The starting design is an 82-residue helical minibinder set against an (S)-ureidoglycine aminohydrolase cupin domain-containing protein from Gammaproteobacteria.

Target sequence: MSLDVTALVRFEGAATPAEHSTVAAERRVRGSGAQAVWNHYADASGQFFAGVWQGEVGAWRVHYTEHEFCHLLEGRVALHDEAGGSATFAAGDSFVIPAGFSGTWEVLEPARKLYAIFEPKAG

Starting binder: MSRIERLFREAKEAVEKYFRGELSDEEFKEIADYLKEEIKEELYENGPTFTPETLKKAQRLVFYAQYLSAESIAKIWKRILE

A model of the two together, with the target as the first chain:
Amino acid sequence: MSLDVTALVRFEGAATPAEHSTVAAERRVRGSGAQAVWNHYADASGQFFAGVWQGEVGAWRVHYTEHEFCHLLEGRVALHDEAGGSATFAAGDSFVIPAGFSGTWEVLEPARKLYAIFEPKAG
Amino acid sequence: MSRIERLFREAKEAVEKYFRGELSDEEFKEIADYLKEEIKEELYENGPTFTPETLKKAQRLVFYAQYLSAESIAKIWKRILE
Repeated sequence: MSLDVTALVRFEGAATPAEHSTVAAERRVRGSGAQAVWNHYADASGQFFAGVWQGEVGAWRVHYTEHEFCHLLEGRVALHDEAGGSATFAAGDSFVIPAGFSGTWEVLEPARKLYAIFEPKAG
Repeated sequence: MSRIERLFREAKEAVEKYFRGELSDEEFKEIADYLKEEIKEELYENGPTFTPETLKKAQRLVFYAQYLSAESIAKIWKRILE
């Protein structure tokens, strides 16, 4: 029962059309909340996802139930915690947002990132 | 009808009510959050047994159900469930 190379998933736009959306108005701090996602892969259990995200300048509140690896391809972003701390990332940076993080995601310059997400099972 | 098929039907009904103006943004998001959690449980318990089509539909409903405006969720879900 070994998979072969046809099971590998390339991040190619023709195979995964972009989904455009806006962040919920009640979460938005600044900006329109406009973003686009290419969710290239999801595993059978619905716990692992990988793809590309793109967002416009703005800021919105977030609470993570998932662990998210991010690699920033373009732009600048910041994450602000609820205690007044912040961290800023630019193109070329990699970071993880661990499950349980609450705060504000800010796009300082129009941004694009690779992501991988692991959603832990709640029970 | 399987539980996942019932959940798809419920999601489709919620989207239809939303576009008919029968649900507010907040009411629709509340229903979507409930259905997201139920579909996540089904994926965890039974996802490996789903047909590829059913699996993809369930995965997409879950992924596009959080942080977004009600209109964005409803538009994306409508496309998934057609």

The binder's second helix forms salt bridges with target Glu26 and Glu119, while its third rests Phe63 on the target's strands. The following loop pairs with the backbone of target Thr22 and Ala24, and the fourth helix lies against target Glu19 and Ser21. Every structure and effect on binding here comes from computational prediction, not measurement. Each design makes changes to the baseline, the best binder so far.

Problem. What follows from Glu45Gly, Leu68Tyr and Ile76Leu? Glu45 has no lasting target contact, Leu68 rests on target Ser21, and Ile76 on target Glu19.

Solution. The design is expected to reduce affinity and cannot be placed reliably on the target. Glycine may loosen helix 2, or tyrosine may crowd the loop.

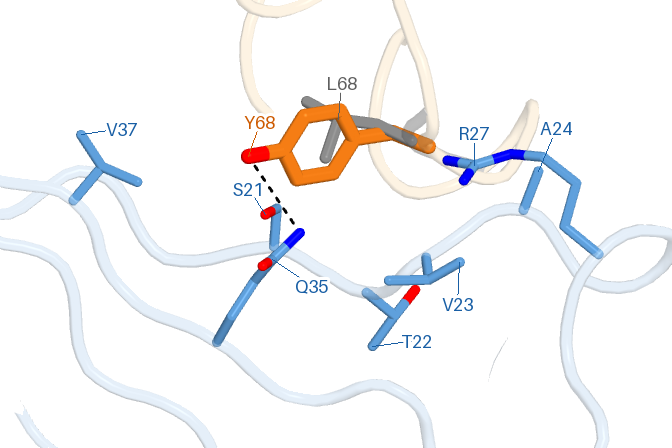
Leu68Tyr near target Ser21, Val23 and Gln35, with the old side chain gray, the new one orange and target residues blue. Only one of the repeated predictions is pictured each time, with dashes for its possible hydrogen bonds; the text goes by what most predictions agree on, which may be fewer bonds.

Problem. How do Glu41Asp, Leu55Lys and Leu68Met fare together? Glu41 has no steady target partner, while Leu55 touches target Ala44 and Leu68 target Ser21.

Solution. They are expected to reduce affinity, and the binding position becomes uncertain. Lysine may suit the nonpolar alanine poorly, though its effect is not isolated.

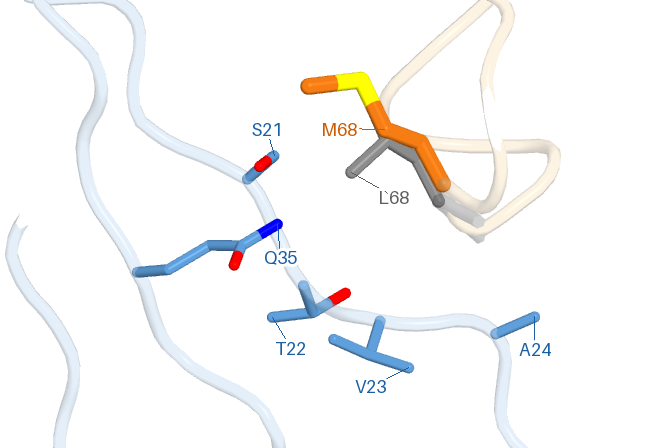
Leu68Met, overlaid on the baseline pose, near target Ser21 and Val23.

Problem. Phe63 lies against target Val37, Asn39, Phe49 and Tyr115, and Ile76 against target Glu19. What do Phe63Arg and Ile76Arg do?

Solution. The pair is expected to reduce affinity. No dependable complex emerges, but burying a charge on a largely hydrophobic patch is a plausible cost.

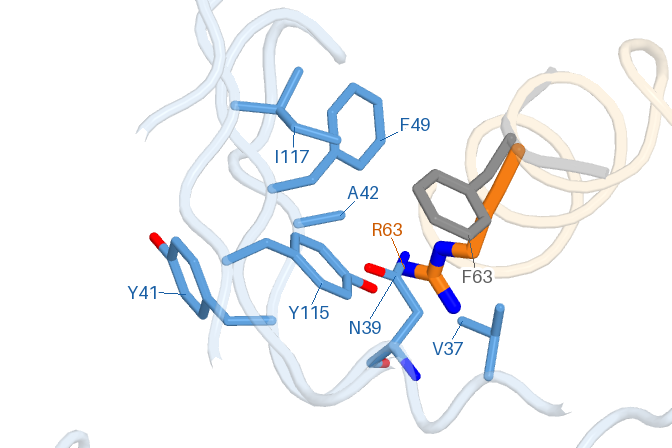
Phe63Arg, overlaid on the baseline pose, near target Val37, Phe49 and Tyr115.

Problem. What about Gln59Met with Phe63Met, both in helix 3? Gln59 hydrogen-bonds to the backbone of target Ala42 and Asp43, and Phe63 covers the hydrophobic patch.

Solution. Reduced affinity is expected, with no trustworthy placement. Methionine offers neither glutamine's amide nor a flat ring, and either loss could matter.

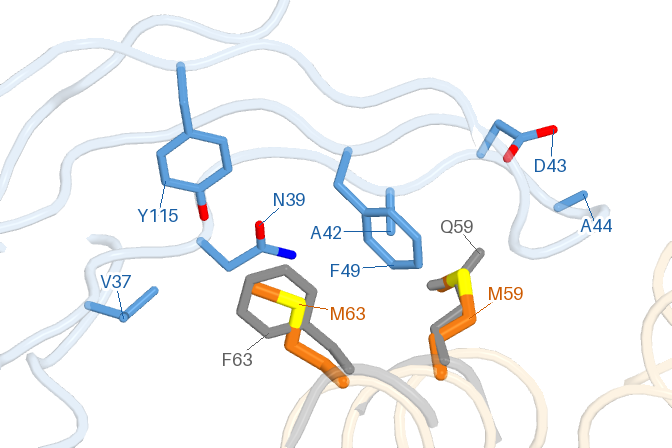
Gln59Met and Phe63Met near target Ala42, Asp43 and Phe49.

Problem. Lys40 in helix 2 forms a salt bridge with target Glu119. Loop residue Tyr67 leans on target Arg27 and hydrogen-bonds to the backbone of target Ala24 and His63. What comes of Lys40Arg with Tyr67Asp?

Solution. This design is expected to enhance affinity greatly and becomes the baseline. Arg40 lies along target Glu119 and hydrogen-bonds to the backbone of target Pro120. Asp67 keeps the backbone bond to target Ala24 and forms a salt bridge with target Arg27. Binder Leu43 and Pro48 also settle against target Ser45 and Ala44, respectively. Charge pairing and arginine's reach may both contribute.

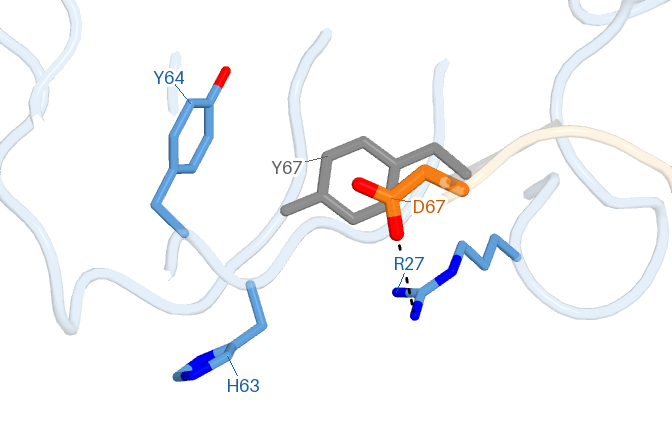
Tyr67Asp near target Arg27 and His63.

Problem. What happens with Leu43Ala, Tyr44Arg and Leu68Ala? Leu43 touches target Ser45, Tyr44 target Gln47 and Lys121, and Leu68 target Ser21.

Solution. A large reduction in affinity is expected. Both alanines only graze the target, Arg44 retains just target Lys121, and binder Lys29 loses its salt bridge to target Glu26. Lost packing probably outweighs the contacts gained by binder Phe63 and Asp67.

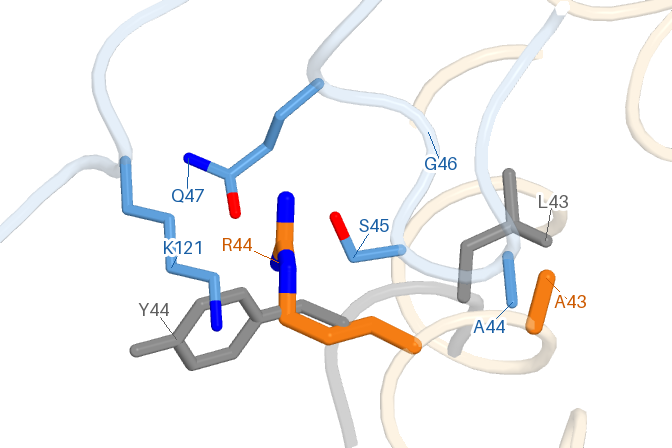
Leu43Ala and Tyr44Arg near target Ser45, Gln47 and Lys121.

Problem. In helix 2, Glu41 brushes target Lys121, while Tyr44 rests on target Gln47 and Lys121. How do Glu41Asp and Tyr44Gln compare?

Solution. They are expected to reduce affinity sharply. Asp41 makes no lasting contact, and Gln44 touches target Ser45 and Lys121. The tyrosine ring may offer a better packing surface, though aspartate could also weaken the helix.

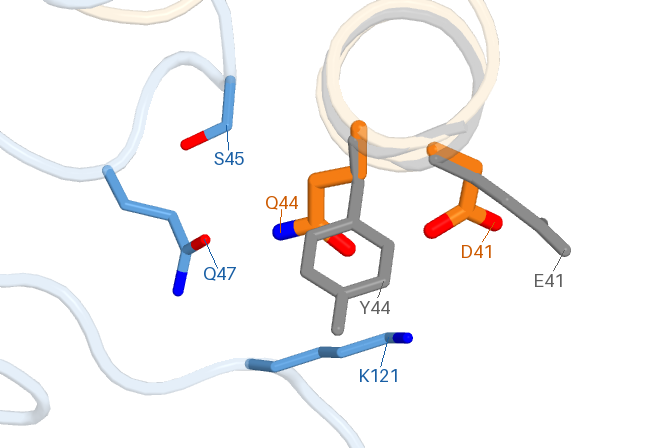
Glu41Asp and Tyr44Gln near target Ser45, Gln47 and Lys121.

Problem. What does Leu68His do alone, where the binder's loop meets target Ser21?

Solution. It is expected to reduce affinity greatly, leaving the binder without a reliable position. A rigid, polar ring probably fits this site less well than leucine does.

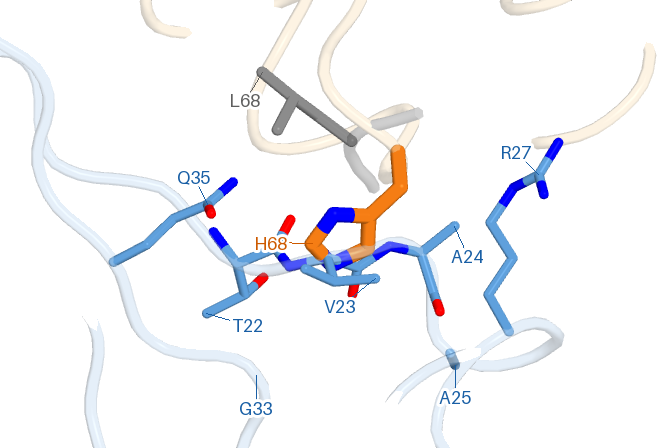
Leu68His, overlaid on the baseline pose, near target Thr22, Val23 and Ala24.

Problem. How does Phe63Ser fare on the patch around target Val37, Phe49 and Tyr115?

Solution. Affinity is expected to fall steeply, and no convincing complex forms. Serine is probably too small and polar to cover the surface that the ring buries.

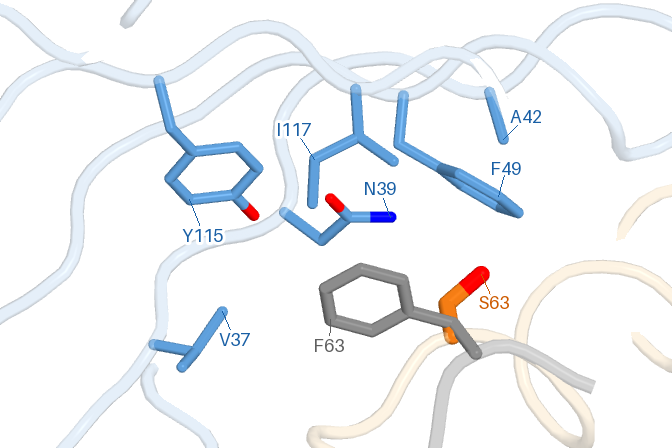
Phe63Ser near target Val37, Phe49 and Tyr115.

Problem. Loop residue Gln66 has no steady contact with the target. What is the effect of Gln66Arg?

Solution. The change is expected to enhance affinity and joins the baseline. Arg66 forms a salt bridge with target Glu119, and binder Asp67 now also packs against target Arg27, although binder Pro48 leaves target Ala44. The longer, positive side chain apparently reaches an acidic partner that glutamine cannot use.

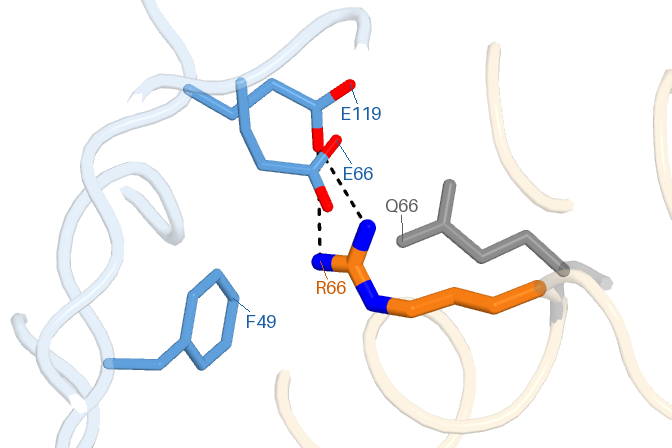
Gln66Arg near target Phe49, Glu66 and Glu119.

Problem. Arg40 lies along target Glu119 and bonds to the backbone of target Glu119 and Pro120. What does Arg40Lys do?

Solution. Restoring lysine is expected to reduce affinity. Lys40 forms a salt bridge with target Glu119, but the backbone bonds disappear, as does binder Arg66's bridge to that glutamate. Arginine's branched hydrogen-bonding tip seems to supply something that charge alone does not.

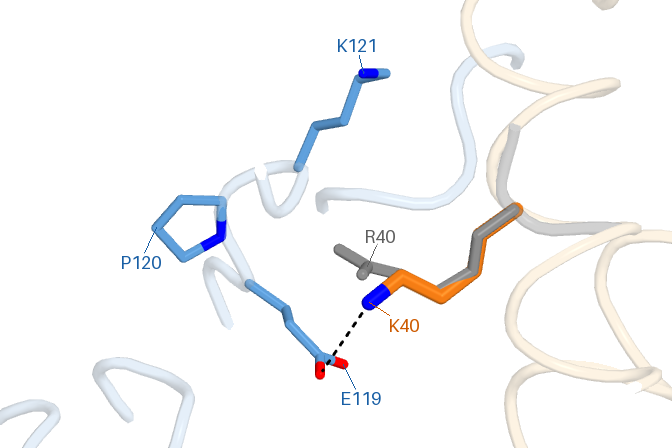
Arg40Lys near target Glu119, Pro120 and Lys121.

Problem. What results from Gln59Met, Phe63Leu and Asp67Lys? Gln59 bonds to the backbone of target Ala42 and Asp43, Phe63 covers the hydrophobic patch, and Asp67 pairs with target Arg27.

Solution. Together they are expected to reduce affinity greatly, with no dependable placement. Lysine may repel target Arg27, but losing the amide or the aromatic ring could also be responsible.

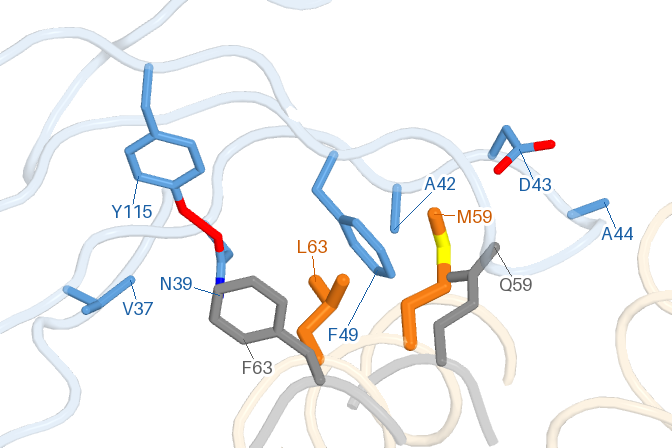
Gln59Met and Phe63Leu near target Ala42, Asp43 and Phe49.

Problem. Leu68 and helix 4's Ser72 both touch target Ser21, and Ser72 bonds to the backbone of target Thr22. How do Leu68Gln and Ser72Gln fare?

Solution. Much lower affinity is expected, and the arrangement of the complex is uncertain. Added polarity at position 68 or added bulk at 72 may disturb the close approach to the target's strand.

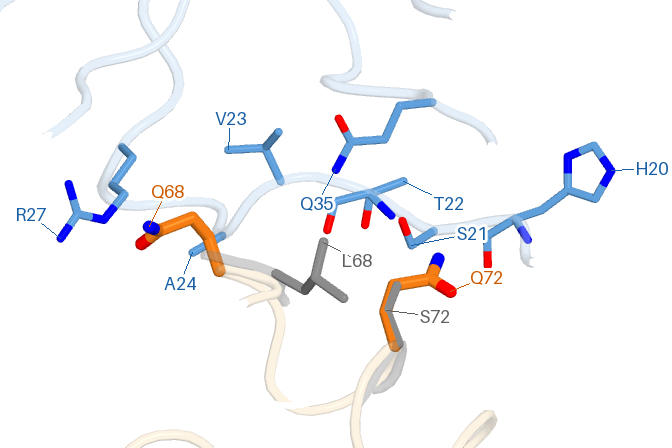
Leu68Gln and Ser72Gln, overlaid on the baseline pose, near target Ser21 and Thr22.

Problem. What do Phe63Met, Ser69Asp and Ile76Gln bring? Phe63 sits on the hydrophobic patch, Ser69 hydrogen-bonds with target Thr22, and Ile76 touches target Glu19.

Solution. The design is expected to reduce affinity severely and cannot be positioned with confidence. Poorer packing or disrupted bonding to target Thr22 may contribute, but the changes cannot be separated.

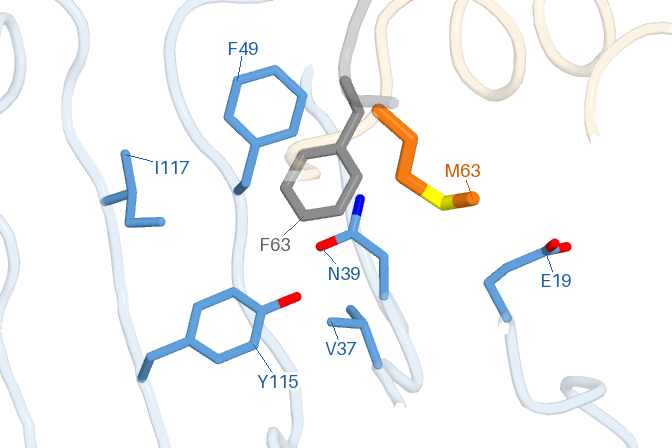
Phe63Met near target Val37, Phe49 and Tyr115.

Problem. What happens with Arg40Asn, where arginine bonds to the backbone of target Glu119 and Pro120?

Solution. This change is expected to reduce affinity greatly. Asn40 hydrogen-bonds to target Lys121 instead. Short and neutral, it gives up reach and charge, which may explain why it fares worse than lysine.

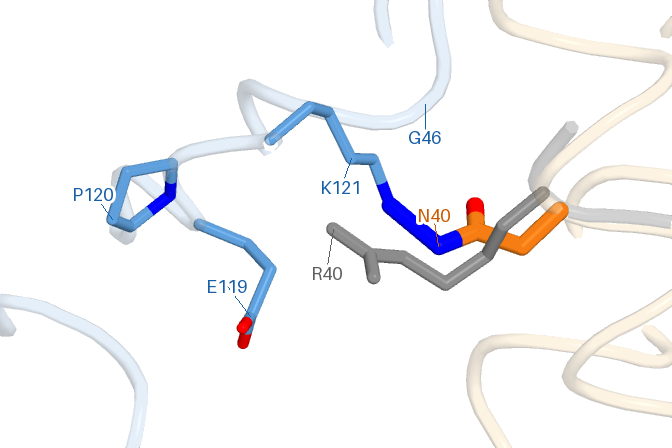
Arg40Asn near target Glu119, Pro120 and Lys121.

Problem. Phe63 touches polar target Asn39 as well as target Val37, Phe49 and Tyr115. How does Phe63Asn compare?

Solution. A steep drop in affinity is expected. Asn63 hydrogen-bonds to target Asn39 but leaves the hydrophobic residues, and binder Arg66 loses its salt bridge. The polar bond and new packing elsewhere apparently cannot replace the ring.

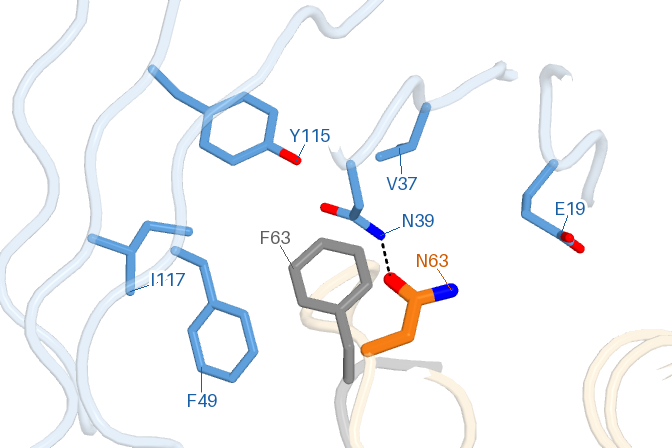
Phe63Asn near target Val37, Asn39 and Phe49.

Problem. What follows when Arg40Lys accompanies Leu68Ala? Arg40 holds the backbone of target Glu119 and Pro120, and Leu68 touches target Ser21.

Solution. The combination is expected to reduce affinity. Lys40 pairs with target Glu119, Ala68 only skims target Ser21 through Ala24, and binder Lys29 and Arg66 lose their salt bridges. Arg40Lys is unfavorable alone, so alanine's share is unclear.

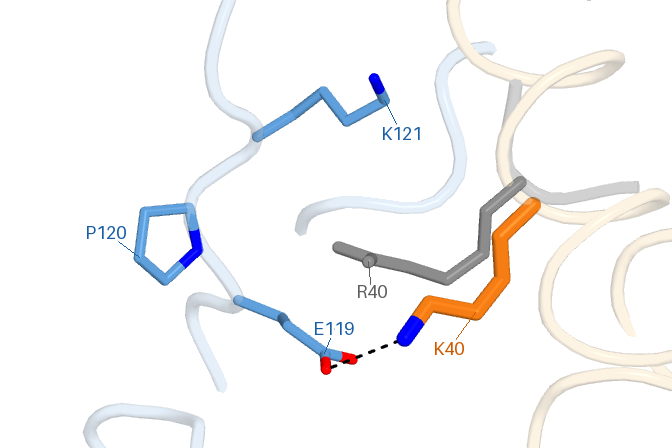
Arg40Lys beside target Glu119, Pro120 and Lys121.

Problem. In helix 2, Lys29 pairs with target Glu26 and Lys36 grazes target Glu119, while Arg60 in helix 3 pairs with target Glu19. What comes of Lys29Arg, Lys36Arg and Arg60Leu?

Solution. The design is expected to enhance affinity, and all three changes enter the baseline. Arg29 keeps the bridge to target Glu26, Arg36 gains one to target Glu119, and Leu60 gives up its bridge and just brushes target Asn39. Binder Arg66 adds a hydrogen bond to target Thr65, and binder Leu43 and Pro48 gain packing. These additions may outweigh the lost bridge, though no single change can take the credit.

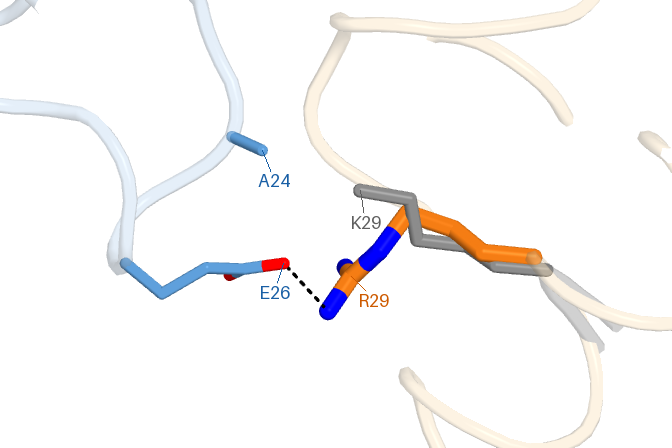
Lys29Arg near target Ala24 and Glu26.

Problem. How do Arg29Lys, Arg36Glu and Leu43Arg fare? Arg29 pairs with target Glu26 and Arg36 with target Glu119, while Leu43 rests on target Ser45 and Gly46.

Solution. They are expected to reduce affinity greatly. Lys29 and Arg43 make only glancing contact, Glu36 has no steady partner, and binder Arg40 loses its bond to target Pro120. Reversing a charge near target Glu119 is a likely contributor, alongside lost leucine packing.

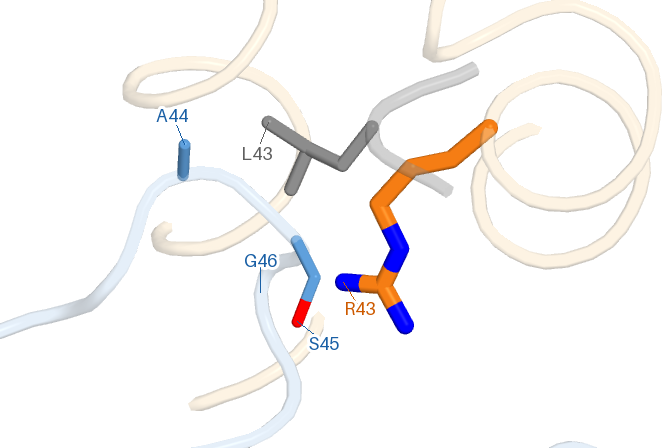
Leu43Arg near target Ala44, Ser45 and Gly46.

The best design overall carries Lys29Arg, Lys36Arg, Lys40Arg, Arg60Leu, Gln66Arg and Tyr67Asp. These changes are expected to enhance affinity greatly over the start, and the interface is predicted with confidence.

Final binder: MSRIERLFREAKEAVEKYFRGELSDEEFREIADYLREEIREELYENGPTFTPETLKKAQLLVFYARDLSAESIAKIWKRILE

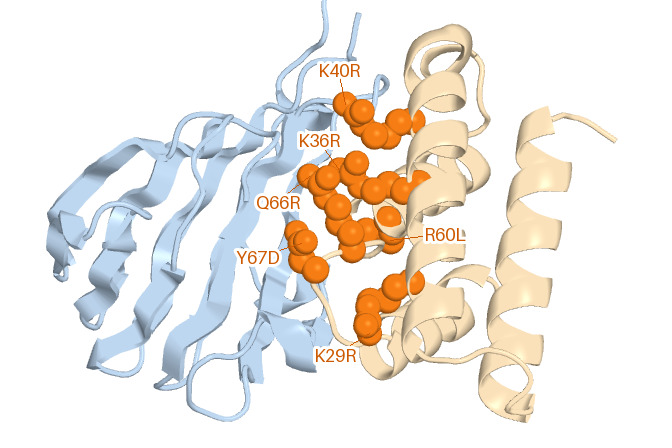
The whole final complex, with the target pale blue, the binder pale orange and side chains that differ from the start as orange spheres.

The predictions favor a binder that covers the patch at target Val37, Phe49 and Tyr115 with phenylalanine at position 63, and surrounds target Glu119 with arginines at 36, 40 and 66. Single changes support Phe63, Arg40 and Arg66 most directly. Combined changes also favor Asp67 opposite target Arg27, with a positive residue kept at 29 opposite target Glu26.

Around these anchors, the predictions favor retaining binder Leu68 and, less certainly, the packing of Leu43, Tyr44, Leu55 and Ile76 and the hydrogen bonds of Gln59, Ser69 and Ser72. They disfavor small polar residues at 63, histidine at 68, lysine or asparagine at 40, and probably like charges facing target Arg27 or Glu119.